Binding this site on the nucleoprotein/polynucleotide-associated enzyme from Xanthomonadales posed a mixed chemical problem: one part was rich in positively charged lysine and arginine, while another presented nonpolar leucine and phenylalanine. All structures and binding effects described here were computed rather than measured.

Target sequence: MSDSLRDQLLKAGFKPSPKPPQKAKPHPRPTAHKPEPGKPRAPAEPDLAQAFALRAKSDRAEREAAEREAREKAAEKKERKRKLQVLLEGKAQNQADAEQARNFEFAGKIRRVYVTPEQLQQLNRGELGVLMHGGRALVVARDVALAAQAIAPETVALLVDPDAPAEDDGIPDDLVW

Starting minibinder, 68 residues: QSLYEIAREIFYLNLAYFSYELGFPFSESDIEELEKKFLDDVKYYKLDDYEEIYDMGYYMLKDFVDDN

Here is the predicted structure of the unmutated complex.
């Protein structure tokens, strides 16, 4: 049992995903063959050179625009992260002695958070919510969860709508509340 | 092998990624503080799944790198 997990860790150590560096394969020889007298020279093609220069300028401009857009998106994401960090400071209500697991789906995976029986009822009534922040499941008050949703809705993992019908999500017919 | 030892190995797997693949120069004291906080959080949040422990370690180191 423990050996299989240890083996996985050892085999999964730091795997370099990229392939090895491209193999030096035929080095272009810098054997400059002198132009021989009488050999026709390739004609100078000003139209072709202009076409390559225009294409290179256009490609550079497109790359620079994409880089600017990526920087702007990264800055917006960083600002949302900062706002979220400020919002969530001191707001987690997780308790070390809580023993009841509340399962929830996040990013296609089933996660758990451990809560007290009172917190479980509050979660089910929508008075508390669960946020995923830094790989941790934080139990927070409803108003904190709504504020986080306004900043970064992908952070909200569980927030029950107290006004929604209980049968919204493919409900067992015999479920009793 | 205990969950503590497994979690510690996962921490260093994540550390190696940020150190070698992304080139971040962690100091020895930062590594000690980060490892201690990571192991404390594994215990506090009762993580017992490899993927959960890996994800928390990844984001803890990513946040540290982003802030420094």
């Amino acid at each position: 049992m423990s050996d299989s997990l240890r083996d996985q860790l050892l085999k999964a150590g730091f795997k370099p995903s990229p392939k090895p560096p491209q193999k030096a394969k035929p080095h272009p020889r810098p054997t400059a063959h002198k132009p021989e007298p009488g050999k026709p020279r390739a004609p100078a093609e000003p139209d072709l050179a202009q076409a390559f220069a225009l294409r290179a300028k256009s490609d550079r401009a497109e790359r620079e625009a994409a880089e600017r857009e990526a920087r702007e998106k990264a800055a917006e994401k960083k600002e949302r992260k900062r706002k979220l960090q400020v919002l969530l400071e001191g707001k987690a209500q997780n308790q070390a002695d809580a023993e009841q697991a509340r399962n929830f789906e996040f990013a296609g995976k089933i996660r758990r958070v451990y809560v007290t029986p009172e917190q479980l009822q509050q979660l089910n009534r929508g008075e508390l919510g669960v946020l995923m922040h830094g790989g941790r499941a934080l139990v927070v008050a409803r108003d904190v969860a709504l504020a986080a949703q306004a900043i970064a809705p992908e952070t909200v993992a569980l927030l029950v709508d107290p006004d929604a019908p209980a049968e919204d999500d493919g409900i067992p017919d015999d479920l009793v509340w | 092998q205990s969950l503590y030892e497994i979690a510690r190995e996962i921490f260093y797997l994540n550390l190696a990624y940020f150190s070698y693949e992304l080139g971040f120069p962690f100091s020895e004291s930062d590594i000690e503080e980060l490892e201690k906080k990571f192991l404390d959080d594994v215990k506090y949040y009762k993580l017992d799944d490899y993927e959960e422990i890996y994800d928390m370690g990844y984001y803890m180191l990513k946040d540290f790198v982003d802030d420094n």

In the starting three-helix binder, Asp41, Asp48, Glu51, Glu52 and Asp63 formed salt bridges with the target's Arg136, Arg112, Lys109, Arg111 and Lys81, respectively. The binder's first helix rested against target Phe14. Each mutant was made from the running best binder, initially this design.

According to the structural model, tyrosine 50 to arginine increased binding to the target. Neither side chain at this third-helix position made a stable target contact, and binder Ala16 lost its packing against target Phe14, so the contacts did not explain the gain. The mutation was carried forward.

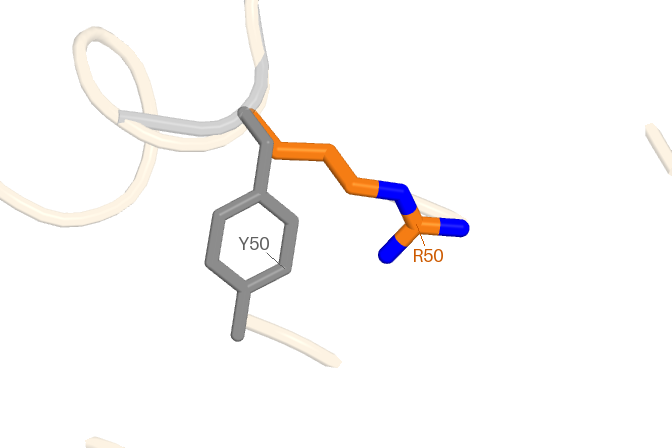
Tyrosine 50 to arginine, with the old binder overlaid on the new pose; close-ups show old side chains in gray, new ones in orange and any target residues in blue. Each close-up shows one of several predicted models, with close polar atoms joined by dashes; the text follows the consensus of the predictions, so the two can differ.

Predicted binding by the mutant combining tyrosine 54 to phenylalanine and methionine 60 to leucine surpassed that of the running best. In the third helix, position 54 remained without stable target contact, and position 60 still only grazed target Arg136. The binder shifted, however, so that its Arg8 paired with target Asp3, albeit near the like-charged target Arg6, and its Tyr12 hydrogen-bonded to that arginine. The benefit may have been indirect, and neither mutation could be credited alone. Both were kept.

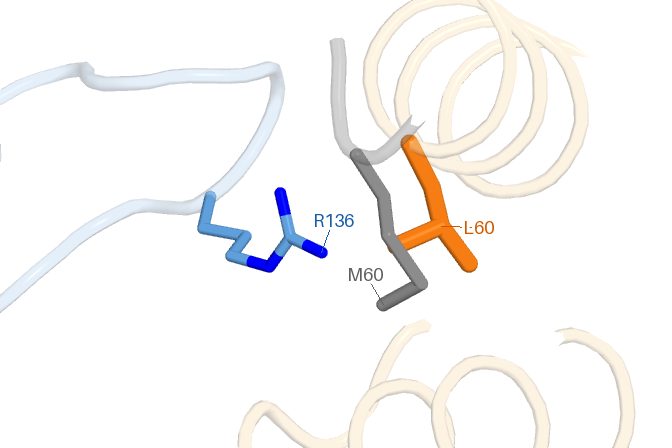
Methionine 60 to leucine, beside target Arg136.

For tyrosine 45 to methionine with leucine 47 to methionine, the takeaway was that modelled binding deteriorated sharply. Binder Tyr45, in the second helix, had lain against target Asn94, Arg136, Ala137 and Leu138, while binder Leu47, in a loop, brushed target Arg111 and Gly135. Neither methionine held a contact, and the binder sat differently. Losing the broad aromatic ring was a plausible cause, and the pair was discarded.

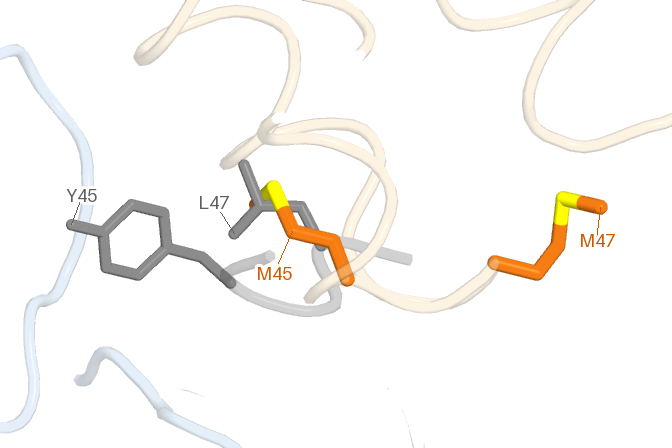
Tyrosine 45 to methionine and leucine 47 to methionine, with the old binder overlaid on the new pose.

The leucine 22 to proline mutant was compared with the running best, and its predicted binding was judged far worse. Binder Leu22 had no stable target contact, yet the mutant could not be placed reliably and was dropped. Proline lacks a backbone amide hydrogen and may have disrupted the first helix.

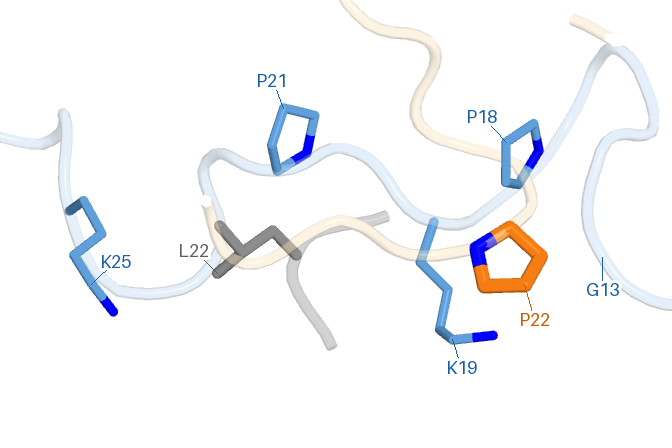
Leucine 22 to proline, overlaid on the earlier pose near target Gly13, Pro18 and Pro21.

The mutant with glutamate 9 to aspartate and methionine 56 to tyrosine was expected to associate far less readily than the running best. Binder position 9 lost its light touch on target Met1, Ser2 and Leu5. In the third helix, Tyr56 kept methionine's contact with target Arg136 but not Gly135. The binder shifted, pulling its Tyr20 off target Leu9 and Ala12. The rigid ring may have fitted poorly, though it was not tested alone. Neither mutation was kept.

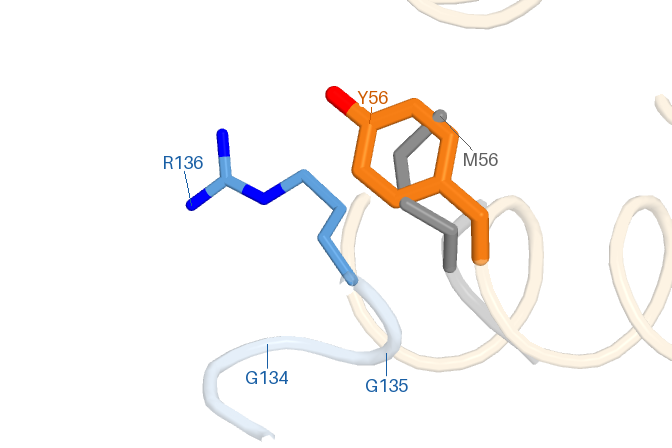
Methionine 56 to tyrosine, beside target Gly134, Gly135 and Arg136.

In the model, leucine 22 to histidine with proline 25 to phenylalanine greatly decreased binding. Binder Leu22 had held no target contact, and the loop residue Pro25 had only skimmed target Pro16. No dependable bound arrangement emerged, suggesting that the binder's local shape mattered here. The mutant was set aside.

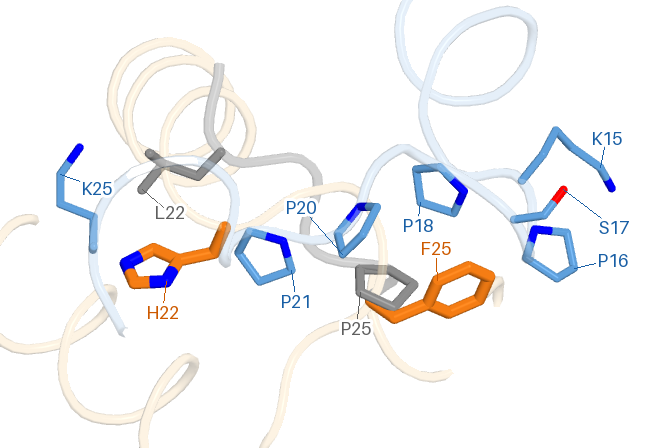
Proline 25 to phenylalanine and leucine 22 to histidine, overlaid on the earlier pose near target Pro16, Pro18 and Pro21.

With glutamate 9 to glutamine and glutamate 52 to aspartate, computed binding resembled that of the running best. Binder position 9 lost its faint contacts, while Asp52 preserved the salt bridge to target Arg111 and also reached target Lys109. As the pose shifted, binder Asp49 joined that lysine, but the links from binder Arg8 to target Asp3 and binder Tyr12 to target Arg6 broke. Gains and losses may have cancelled, and the running best stood.

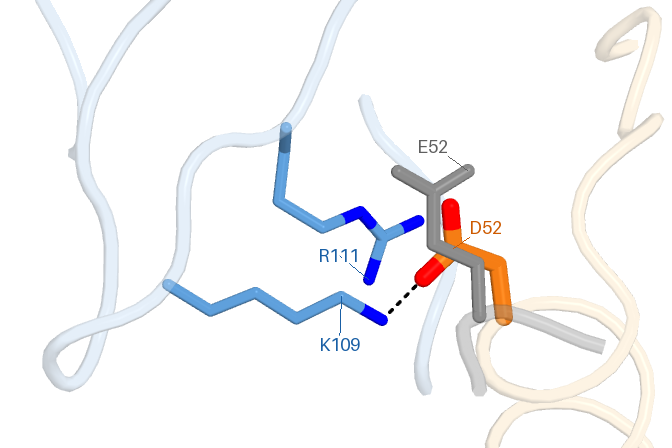
Glutamate 52 to aspartate, with target Lys109 and Arg111.

The prediction for leucine 22 to tyrosine with proline 25 to asparagine was that binding deteriorated greatly. Neither new side chain engaged the target, the slight contact with target Pro16 vanished, and binder Leu13 moved off target Leu5. An indirect effect on the first helix and its adjoining loop seemed likely. The pair was not retained.

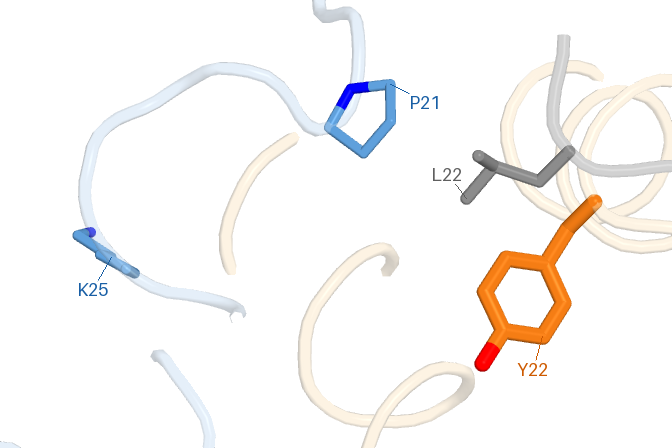
Leucine 22 to tyrosine, near target Pro21 and Lys25.

The tyrosine 12 to glutamine mutant was weighed against the running best, and its modelled binding was judged about equivalent. From the first helix, Tyr12 had packed against target Leu5, Arg6 and Leu9 and hydrogen-bonded to the arginine. Glutamine kept none of this, and binder Arg8 lost its salt bridge as the pose shifted. These contacts apparently added little net strength. The running best remained unchanged.

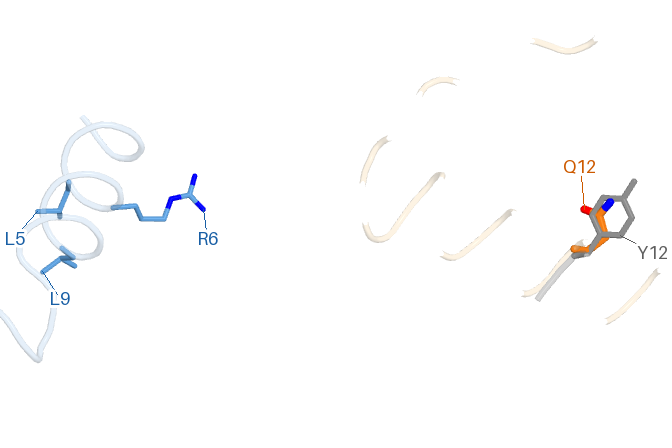
Tyrosine 12 to glutamine, with target Leu5, Arg6 and Leu9.

Carrying lysine 37 to arginine and glutamate 52 to leucine, the binder was predicted to associate far less readily. Its Lys37 had no stable contact in the running best, whereas its Glu52 had formed a salt bridge with target Arg111, which leucine could not supply. The model found no reliable placement, and the lost charge could not be blamed alone. Both mutations were rejected.

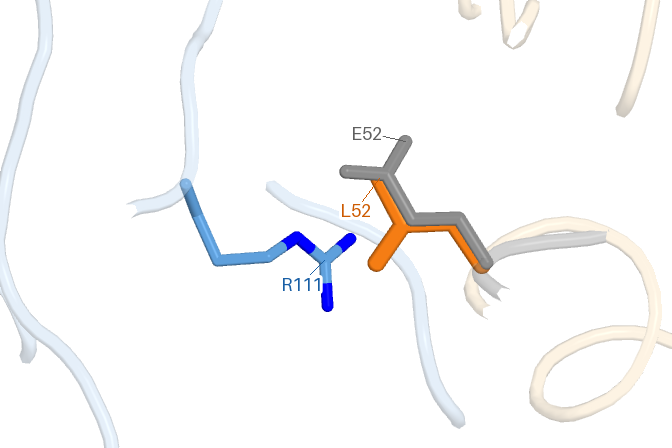
Glutamate 52 to leucine, overlaid on the earlier pose beside target Arg111.

The model indicated that tyrosine 20 to arginine with aspartate 63 to asparagine decreased binding. Binder Tyr20, in the first helix, had covered target Leu9, Ala12 and Gly13 and hydrogen-bonded to the glycine's backbone; arginine merely grazed the alanine. Binder Asn63 traded a salt bridge with target Lys81 for a hydrogen bond and packing. Either the lost nonpolar contact or the lost charge could have mattered, and neither mutation was adopted.

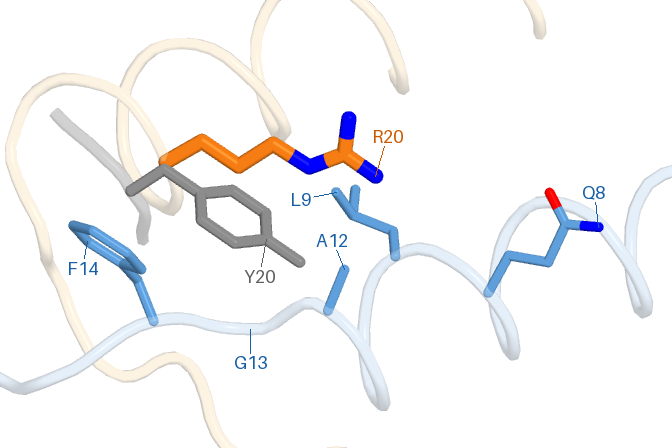
Tyrosine 20 to arginine, near target Leu9, Ala12 and Gly13.

For tyrosine 20 to glutamate with aspartate 41 to asparagine, expected binding trailed far behind that of the running best. Binder Glu20 lost the tyrosine's hold on the target helix, whose nonpolar face probably suited a carboxylate poorly. In the binder's second helix, Asn41 only brushed target Arg136, where aspartate had formed a salt bridge. The mutant was discarded.

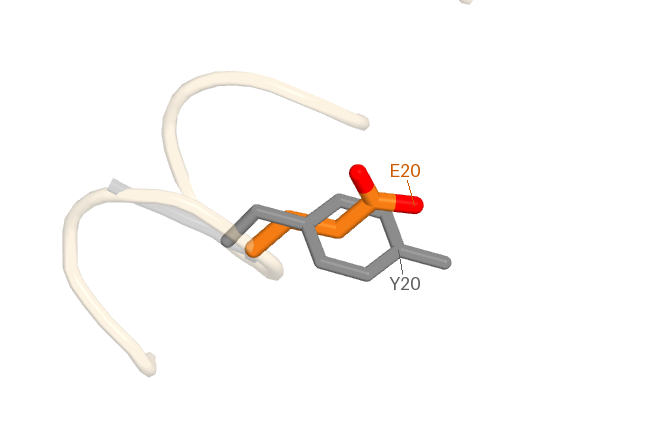
Tyrosine 20 to glutamate, with the old binder overlaid on the new pose.

The takeaway for aspartate 41 to asparagine alone was that predicted binding deteriorated steeply. The salt bridge to target Arg136 again dwindled to a glancing contact, and binder Tyr45 lost its packing against target Ala137. Since asparagine is similar in size but neutral, this pointed to the charge itself. Aspartate stayed.

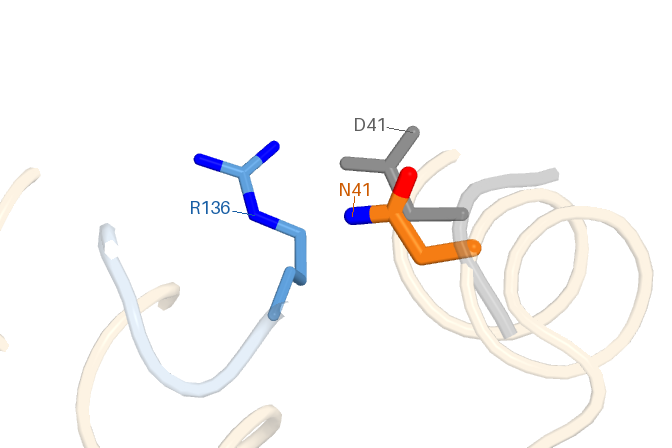
Aspartate 41 to asparagine, beside target Arg136.

The glutamate 51 to arginine mutant was set against the running best, and its computed binding was judged much worse. Binder Glu51, in the third helix, had paired with target Lys109; arginine scarcely met it, and the binder shifted. Replacing attraction with repulsion was the likely cause, and the mutation was dropped.

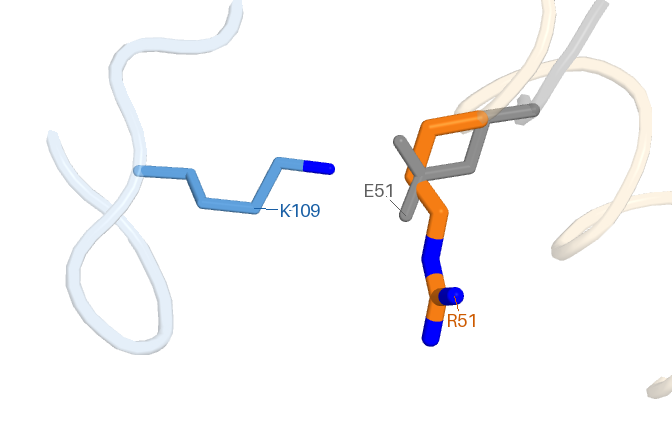
Glutamate 51 to arginine, beside target Lys109.

With phenylalanine 24 to aspartate and tyrosine 45 to alanine, the binder was expected to associate much less readily, and no trustworthy complex emerged. Alanine removed the ring that had rested on target Asn94, Arg136, Ala137 and Leu138. Binder Phe24, in a loop, had no stable target contact but might have supported the fold. Neither mutation went forward.

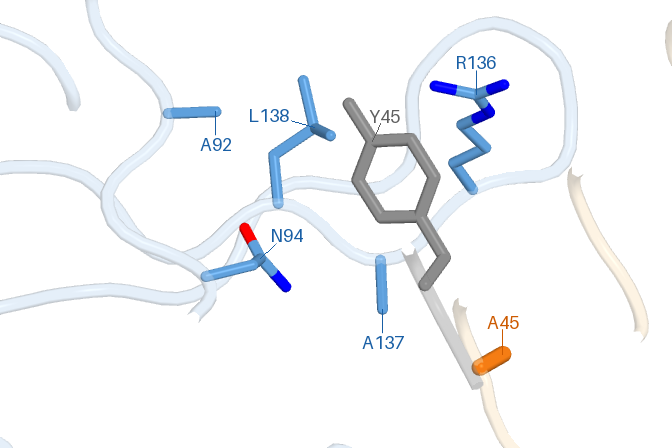
Tyrosine 45 to alanine, with target Ala92, Asn94, Arg136, Ala137 and Leu138.

According to the model, lysine 37 to arginine alone greatly decreased binding. Neither side chain at this second-helix position held a target contact, yet the binder adopted a different pose, leaving the loss unexplained by contacts. This mutation might therefore have accounted for the earlier result with glutamate 52 to leucine. Lysine was kept.

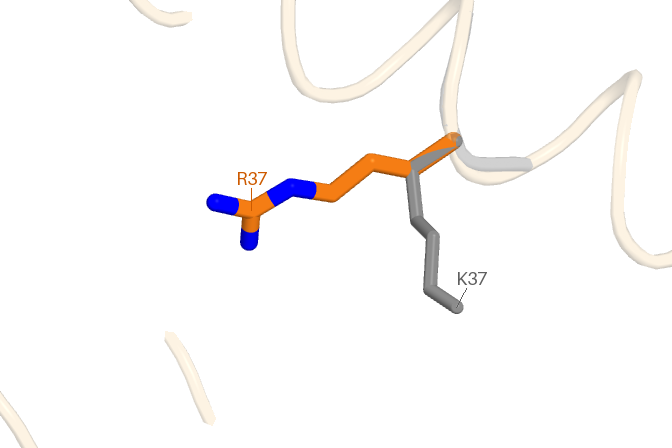
Lysine 37 to arginine, with the old binder overlaid on the new pose.

The best design overall carried tyrosine 50 to arginine, tyrosine 54 to phenylalanine and methionine 60 to leucine. It was predicted to bind far better than the start, with a confidently modelled interface.

Final sequence: QSLYEIAREIFYLNLAYFSYELGFPFSESDIEELEKKFLDDVKYYKLDDREEIFDMGYYLLKDFVDDN

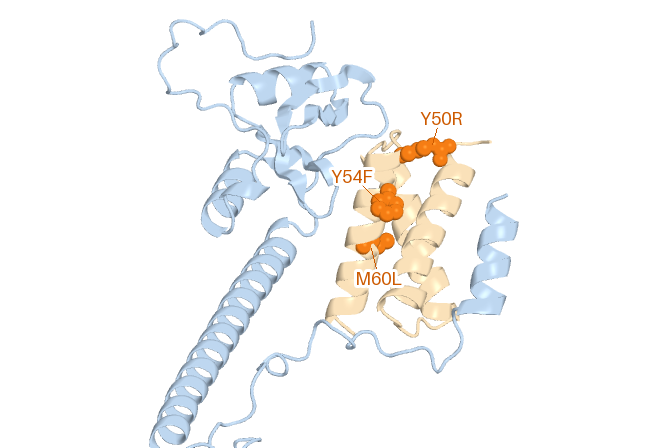
The whole final complex, with the target pale blue, the binder pale orange and side chains that differ from the start as orange spheres.

The predictions favored acidic binder side chains opposite the target's basic ones, most clearly Asp41 against target Arg136 and Glu51 against target Lys109. Binder position 52 appeared to accept either acid against target Arg111. On evidence from paired mutations only, they also favored the aromatic Tyr45 against target Asn94 and Leu138, Tyr20 against target Leu9 and Ala12, the flexible Met56 beside target Gly135, and Asp63 opposite target Lys81. Binder position 12 tolerated glutamine despite the lost contacts.

The predicted gains came from third-helix positions with little or no target contact, but lying outside the interface did not make a position safe to change. In the binder, the predictions disfavored arginine at 37 and every mutant that altered Leu22, Phe24 or Pro25, along with neutralizing Asp41 or reversing the charge of Glu51.